Scientist: This site on Giardia eukaryotic initiation factor 4E mixes greasy helical surfaces with charged side chains, so a binder must cover the former without stranding the latter.

The target sequence is: MEDIILDDEWTLFFSNQDRHGDQSHLADFMDNIHPIMTTDSLKAFFNCYQFLRRPNVIDCNQGYHFFKKGIRPAFEDPAHVKCIRIKIMIASGYASMVWEYLLMMIFRGLLDECPKVTGIEFRRGKVVANEFIAIWMRDKTDEDQKNLLAILKREFNLQDTSMFHIQP

The starting 70-residue minibinder is: MSFRRRDQIVYRYFIPLFGEQLLEDDKVSEEDKERIRRILEDIANSPDDEDIDDDDVDFIPQRLLKLIFQ

In silico complex, binder last:
């Protein structure tokens, strides 16, 4: 199959959060986030991804993170000064499809218009109803946020952006 | 909206994952399922460098997104 090469390498991570335990330090948080691969190639990415458990079937408190190379998927990474997360809650059973549509948007270059995007994230919470996907953006301005929301609205064919929750 | 060659390449990798789930979804009409089956057959039978119809490439993601966010 033909390949696509991204302008940046990206790292795929798997996370397995602590059970109901005490989460007192960032270092403890990052100990549960494991790199799977780093690539700029769609072909290399998909050759790995196709054998992974997809979002719909991973266990509770697990997640995937897909971030530009050298950026940790954590608030404390130096790249994430003044960062935000744009979260969208996912209907039961559709997590894989929404996550994979975002992956497709990256490989299609559609997020290149928003160069401050640092990564995307899926988390499965303690119960299925706490599943979400988030897009991370560094050093945001109001215009940067507006532009990203416009792209997401367009690509997800949404009537408005009310389903997006901006943090912090 | 026009689909670039890049879009078609990306969709060839991911559409089979989407298509199988949509064929099993009770919320998808039989008319849409027949179109999805045709797209999946075209992908399976097409050599790499052949174009997928632009309408077919966009159809699956649009139907998926409507189901999720309606």
């Amino acid at each position: 199959m033909e390949d696509i090469i991204l302008d940046d390498e990206w790292t795929l991570f798997f996370s397995n959060q602590d059970r109901h335990g005490d989460q007192s330090h960032l270092a403890d948080f990052m100990d549960n986030i494991h790199p799977i691969m780093t690539t700029d190639s769609l072909k290399a990415f998909f050759n790995c991804y196709q054998f992974l458990r997809r979002p719909n079937v991973i266990d509770c408190n697990q997640g995937y993170h897909f971030f530009k190379k050298g950026i940790r998927p954590a608030f404390e990474d130096p790249a994430h000064v003044k960062c935000i997360r744009i979260k969208i809650m996912i209907a039961s059973g559709y997590a894989s499809m929404v996550w994979e549509y975002l992956l497709m948007m990256i490989f299609r270059g559609l997020l290149d218009e928003c160069p401050k995007v640092t990564g995307i994230e899926f988390r499965r919470g303690k119960v299925v109803a706490n599943e979400f996907i988030a897009i991370w953006m560094r050093d945001k301005t109001d215009e940067d946020q507006k532009n990203l929301l416009a792209i997401l609205k367009r690509e997800f064919n949404l009537q408005d952006t009310s389903m997006f929750h901006i943090q912090p | 909206m026009s689909f670039r060659r890049r879009d078609q390449i990306v969709y060839r990798y991911f559409i089979p994952l989407f298509g199988e789930q949509l064929l099993e979804d009770d919320k998808v009409s039989e008319e849409d399922k027949e179109r999805i089956r045709r797209i999946l057959e075209d992908i399976a039978n097409s050599p790499d460098d052949e174009d997928i119809d632009d309408d077919d490439v966009d159809f699956i993601p649009q139907r998926l997104l409507k189901l999720i966010f309606q």

Colleague: Every structure and binding effect here is computed; none of these binders has been made or assayed. Each variant is compared with the template, the best design so far. Replacements are always in the binder, and the residues they touch are the target's.

Scientist: What about I9T, L22M and D25L? In helix 1, I9 touches target E2 and I4, and L22 touches M97; loop residue D25 hydrogen-bonds to Y94.

Colleague: Predicted affinity falls. All three keep their partners, but L25 only rests against Y94. The missing hydrogen bond or threonine's smaller nonpolar surface may be responsible.

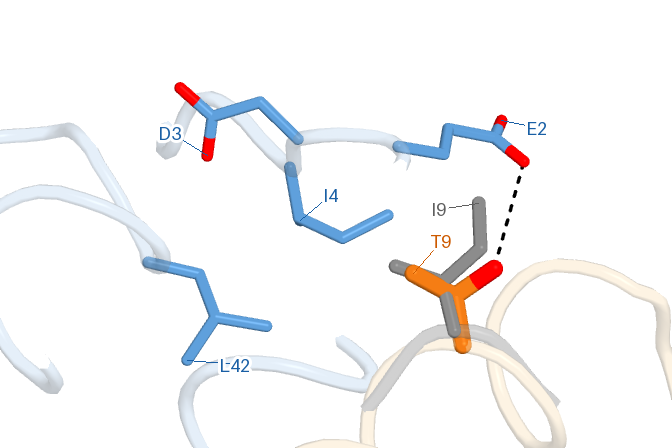
I9T is shown with the old side chain gray, the new one orange, and target E2, D3, I4 and L42 blue. Dashes in these pictures mark polar contacts in a single prediction; a bond that most other predictions lack is treated as absent in the text.

Scientist: And L17Q with L64P? L17 lies against target F46 and Y49, while L64, in helix 3, meets Y94.

Colleague: Predicted binding is reduced. Q17 keeps F46 and hydrogen-bonds to R54 but leaves Y49. P64 has no lasting contact, and proline may also distort its helix.

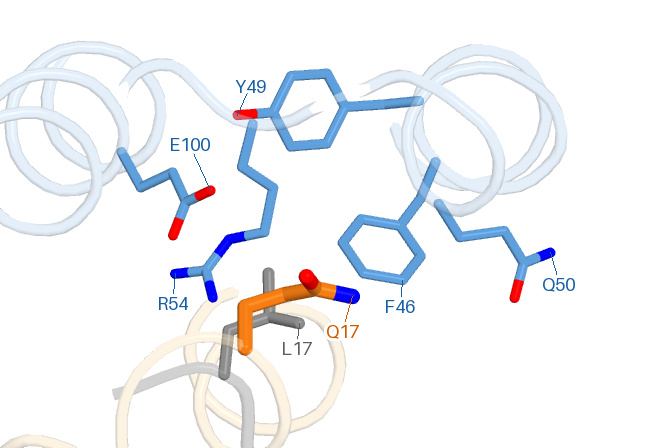
L17Q is shown near target F46, Y49 and R54.

Scientist: Take R6Y with I68L. R6 touches target I4 and R108 and bonds to the F107 backbone; I68, in helix 3, touches Y94 and V98.

Colleague: Predicted affinity rises sharply, and this becomes the template. Y6 retains only I4, while L68 adds M97 and F156. Leucine's shape probably suits this hydrophobic patch better, though the pairing prevents assigning credit.

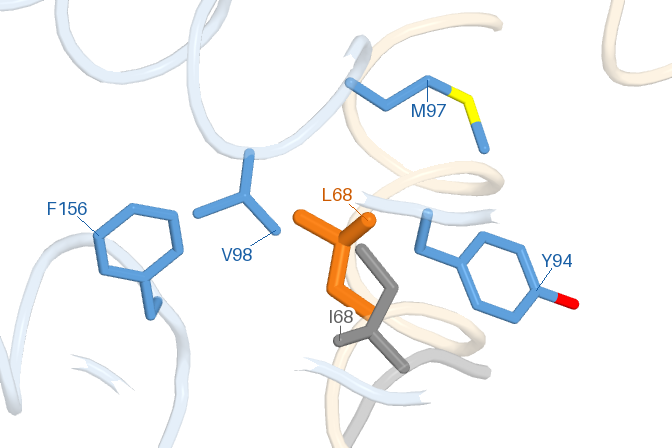
I68L is shown among target Y94, M97, V98 and F156.

Scientist: How about F18Y and L64F? In this template, F18 meets target E100 and M104, and L64 meets M97.

Colleague: Predicted binding is essentially unchanged, so the template stays. Y18 adds a hydrogen bond to the M97 backbone, while F64 finds no steady partner. The effects may cancel, or both be small.

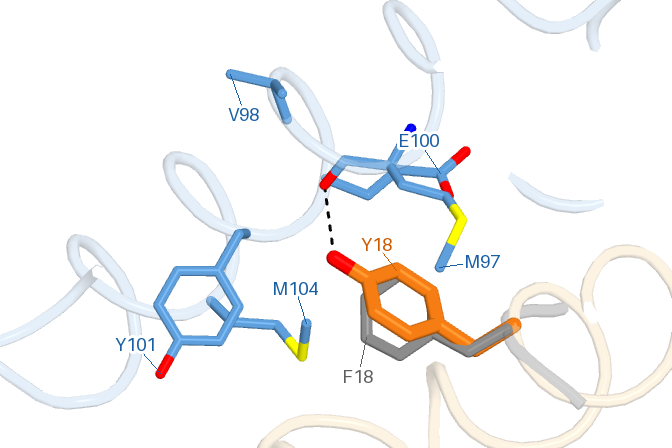
F18Y is shown beside target M97, E100 and M104.

Scientist: What of Q21W, K27Y and D48I? Q21 bonds to target R54 and the G93 backbone and touches M97. Loop residues K27 and D48 only graze Y94 and M1, respectively.

Colleague: There is a large predicted loss, with no reliable bound arrangement. Tryptophan may be too bulky for glutamine's polar niche, but there are no contacts to confirm that.

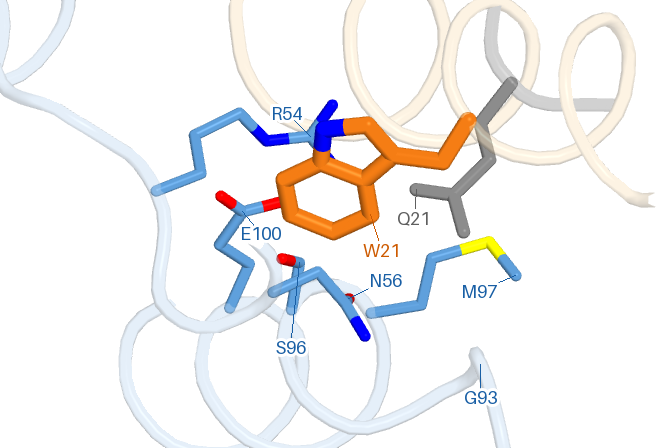
Q21W is laid onto the template's pose near target R54, G93 and M97.

Scientist: And L65I with L68Y? L65 touches target Y101 and F156; L68 contacts Y94, M97, V98 and F156.

Colleague: Predicted affinity falls. I65 keeps both partners, but Y68 loses V98 and F156, suggesting that its larger, polar-tipped ring cannot settle where leucine does.

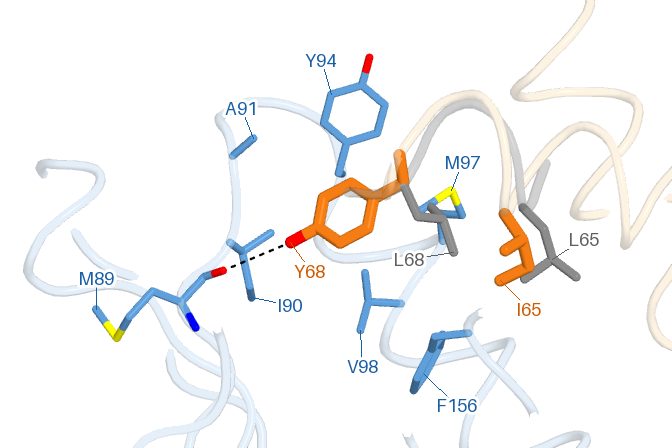
L68Y and L65I are shown with target Y94, M97, V98 and F156.

Scientist: Consider Y13R, F14W and L17D, along helix 1. All three original residues touch target F46. Y13 also covers M1, E2, L42 and K43; F14 covers E100, L103 and M104; L17 reaches Y49 and R54.

Colleague: Predicted binding is greatly reduced, and the binder cannot be placed with confidence. Two new charges and a bigger ring plausibly disrupt the packing around F46.

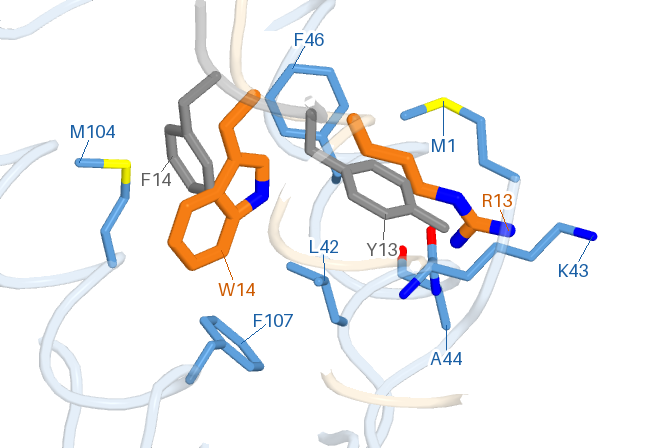
F14W and Y13R are laid onto the template's pose near target L42, K43, F46 and M104.

Scientist: What about Y13E with L68I? Besides its packing, Y13 bonds to the target's E2 backbone, and L68 sits between Y94 and F156.

Colleague: That gives a predicted loss. E13 keeps only L42 and F46, and I68 gives up M97 and F156. Either shrunken footprint could contribute.

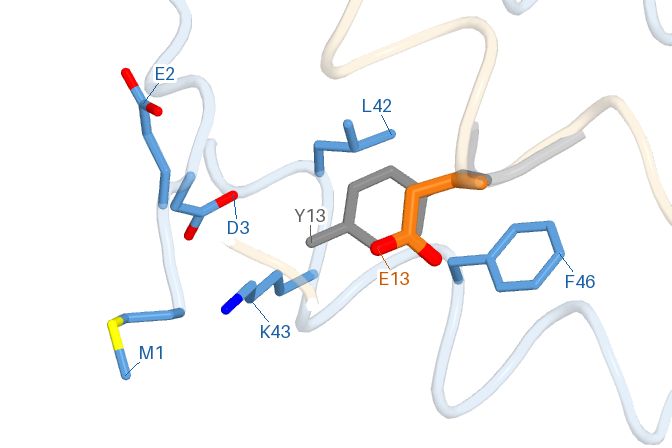
Y13E is shown with target E2, L42, K43 and F46.

Scientist: And Q21F with F69L? Q21 bonds to target R54 and G93, while F69, in helix 3, lies against I88, F156 and L158.

Colleague: Predicted affinity holds about level, and the template stays. F21 trades hydrogen bonds for packing against Y94 and M97, while L69 merely brushes T161. Binder L68 shifts from Y94 to F164. New packing may offset what is lost.

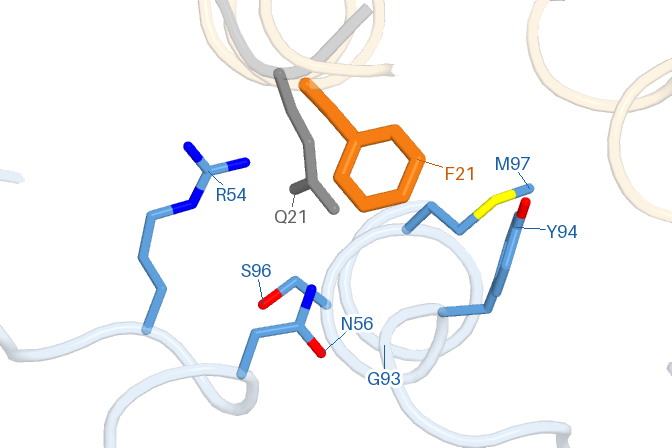
Q21F is shown near target R54, G93, Y94 and M97.

Scientist: How do V10F and L64Y fare? V10 nestles among target L42, M104, F107 and R108; L64 touches M97.

Colleague: Predicted affinity falls steeply. F10 retains only M104, and Y64 makes no stable contact. Since another ring at 64 is tolerated alongside F18Y, crowding at 10 seems the likelier cause.

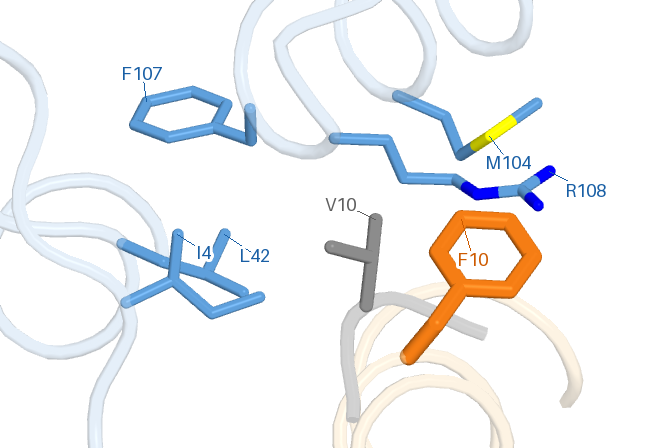
V10F is shown among target L42, M104, F107 and R108.

Scientist: Take Y11L, L17Q and Q21V. Y11 covers target M104 and R108, L17 touches F46, Y49 and R54, and Q21 bonds to R54 and G93.

Colleague: The predicted loss is large. L11 keeps just M104, Q17 just R54, and V21 just M97. Thinner contact along much of helix 1 probably adds up.

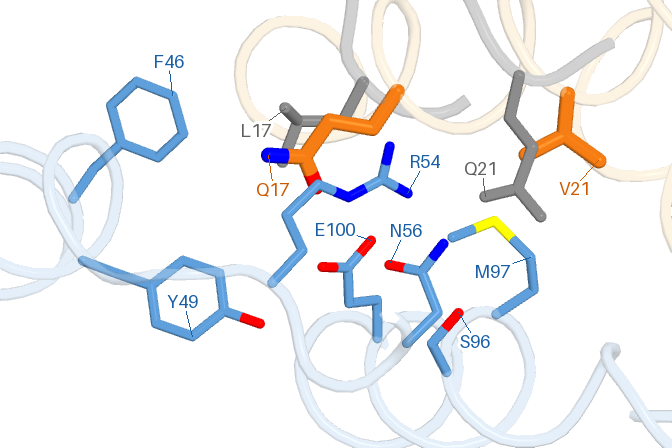
L17Q and Q21V are shown with target F46, Y49, R54 and M97.

Scientist: What of Y13R, D25F and L64I? Y13 lies by target M1, L42, K43 and F46, D25 bonds to Y94, and L64 meets M97.

Colleague: Predicted binding is much reduced, and no dependable pose emerges. Arginine beside target K43 may be repelled, although both Y13R variants carry other replacements.

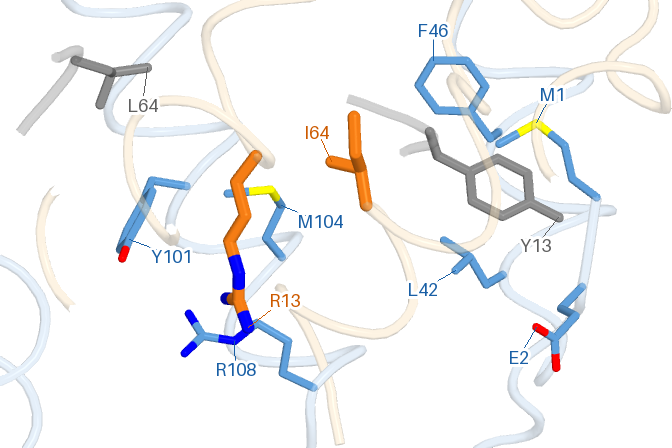
Y13R and L64I are laid onto the template's pose with target L42, F46, Y101 and M104.

Scientist: And S2I with F69V? Loop residue S2 has no regular partner; F69 contacts target I88, F156 and L158.

Colleague: Predicted affinity falls. I2 remains unengaged, and V69 reaches only L158, so valine is probably too short to span this patch.

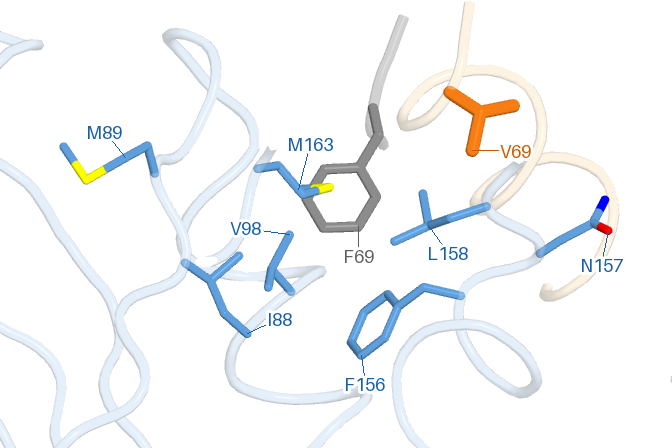
F69V is shown near target I88, F156 and L158.

Scientist: What about F3Q, Y6R and P61F? Y6 touches target I4, while neither F3 in helix 1 nor P61 in helix 3 has a steady contact.

Colleague: Predicted binding is improved, making this the template. Q3 bonds to the R108 backbone, R6 regains R108 and the F107 backbone, and F61 covers Y101 and M104. Any of these could help. The reversal at 6 also hints that I68L drives the earlier predicted gain.

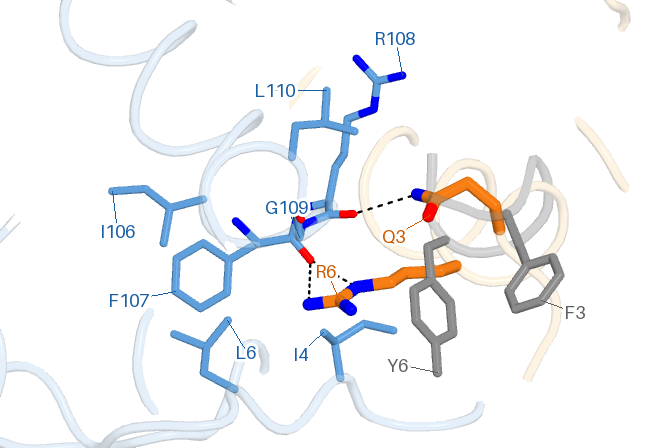
Y6R and F3Q are shown with target I4, F107 and R108.

Scientist: Consider V10F, Y13A and F18H. V10 touches target L42, M104, F107 and R108; Y13 touches M1, L42, K43 and F46; F18 touches E100, Y101 and M104.

Colleague: A large predicted loss follows. F10 swaps R108 for L103, A13 keeps only F46, and H18 bonds to E100 but leaves Y101 and M104. Bulk at 10 and lost aromatic cover may both matter.

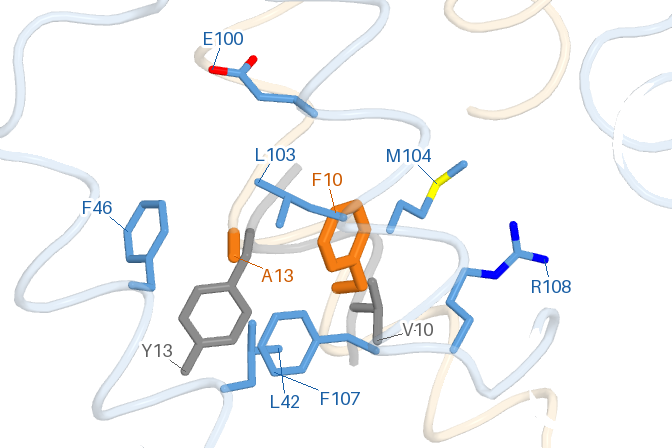
V10F and Y13A are shown with target L42, F46, M104 and F107.

Scientist: And Y13E with D48E? Y13 has those same partners, and D48 rests against target M1.

Colleague: Predicted binding is about unchanged, and the template stays. E48 keeps M1, while E13 holds only L42 and F46. Tyrosine thus seems dispensable here, perhaps because glutamate suits nearby K43. That points toward L68I in the earlier Y13E pair, though the templates differ.

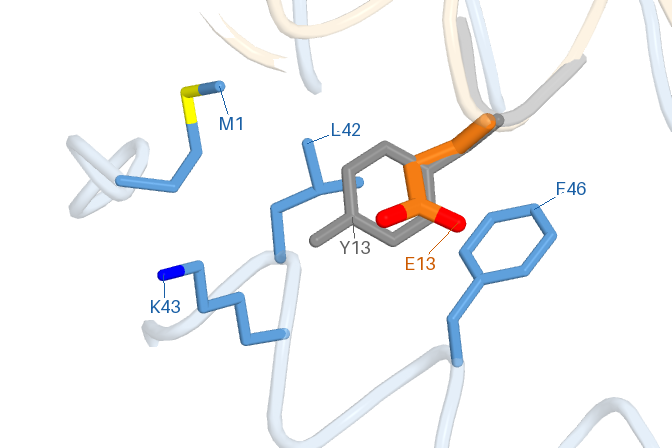
Y13E is shown beside target M1, L42, K43 and F46.

Scientist: Which design ranks highest overall?

Colleague: The one carrying F3Q, P61F and I68L, with a confidently modelled interface and a large predicted gain over the start: MSQRRRDQIVYRYFIPLFGEQLLEDDKVSEEDKERIRRILEDIANSPDDEDIDDDDVDFIFQRLLKLLFQ

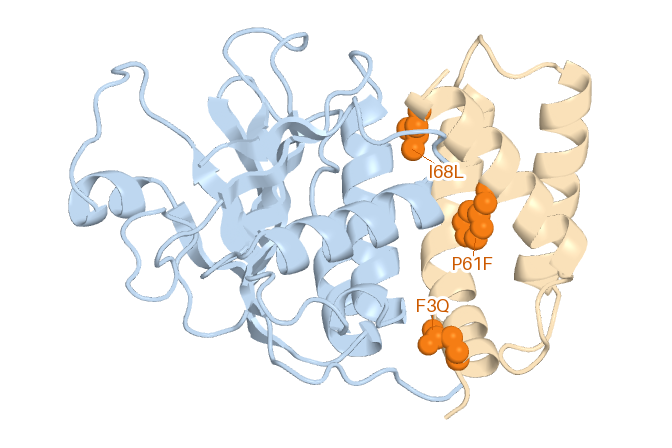
The final complex shows the target pale blue, the binder pale orange, and side chains differing from the start as orange spheres.

Scientist: So what does this target want from a binder?

Colleague: The predictions favor two hydrophobic helical faces with polar edges, though grouped replacements make individual assignments tentative. Helix 1 wants compact V10 by target F107, with nonpolar F14 and L17 against F46 and aromatic Y11 and F18 over M104. Helix 3 wants leucine at 68 reaching target F156, supported by phenylalanines at 61 and 69. Around the rim, binder Q3, R6 and D7 engage target F107 and R108, and binder D25 bonds to Y94.

The predictions tolerate glutamate at 13, tyrosine at 18, and leucine at 69 in particular pairings. They disfavor variants with a ring at 10, arginine at 13, polar residues at 17, proline at 64, tyrosine at 68 or valine at 69.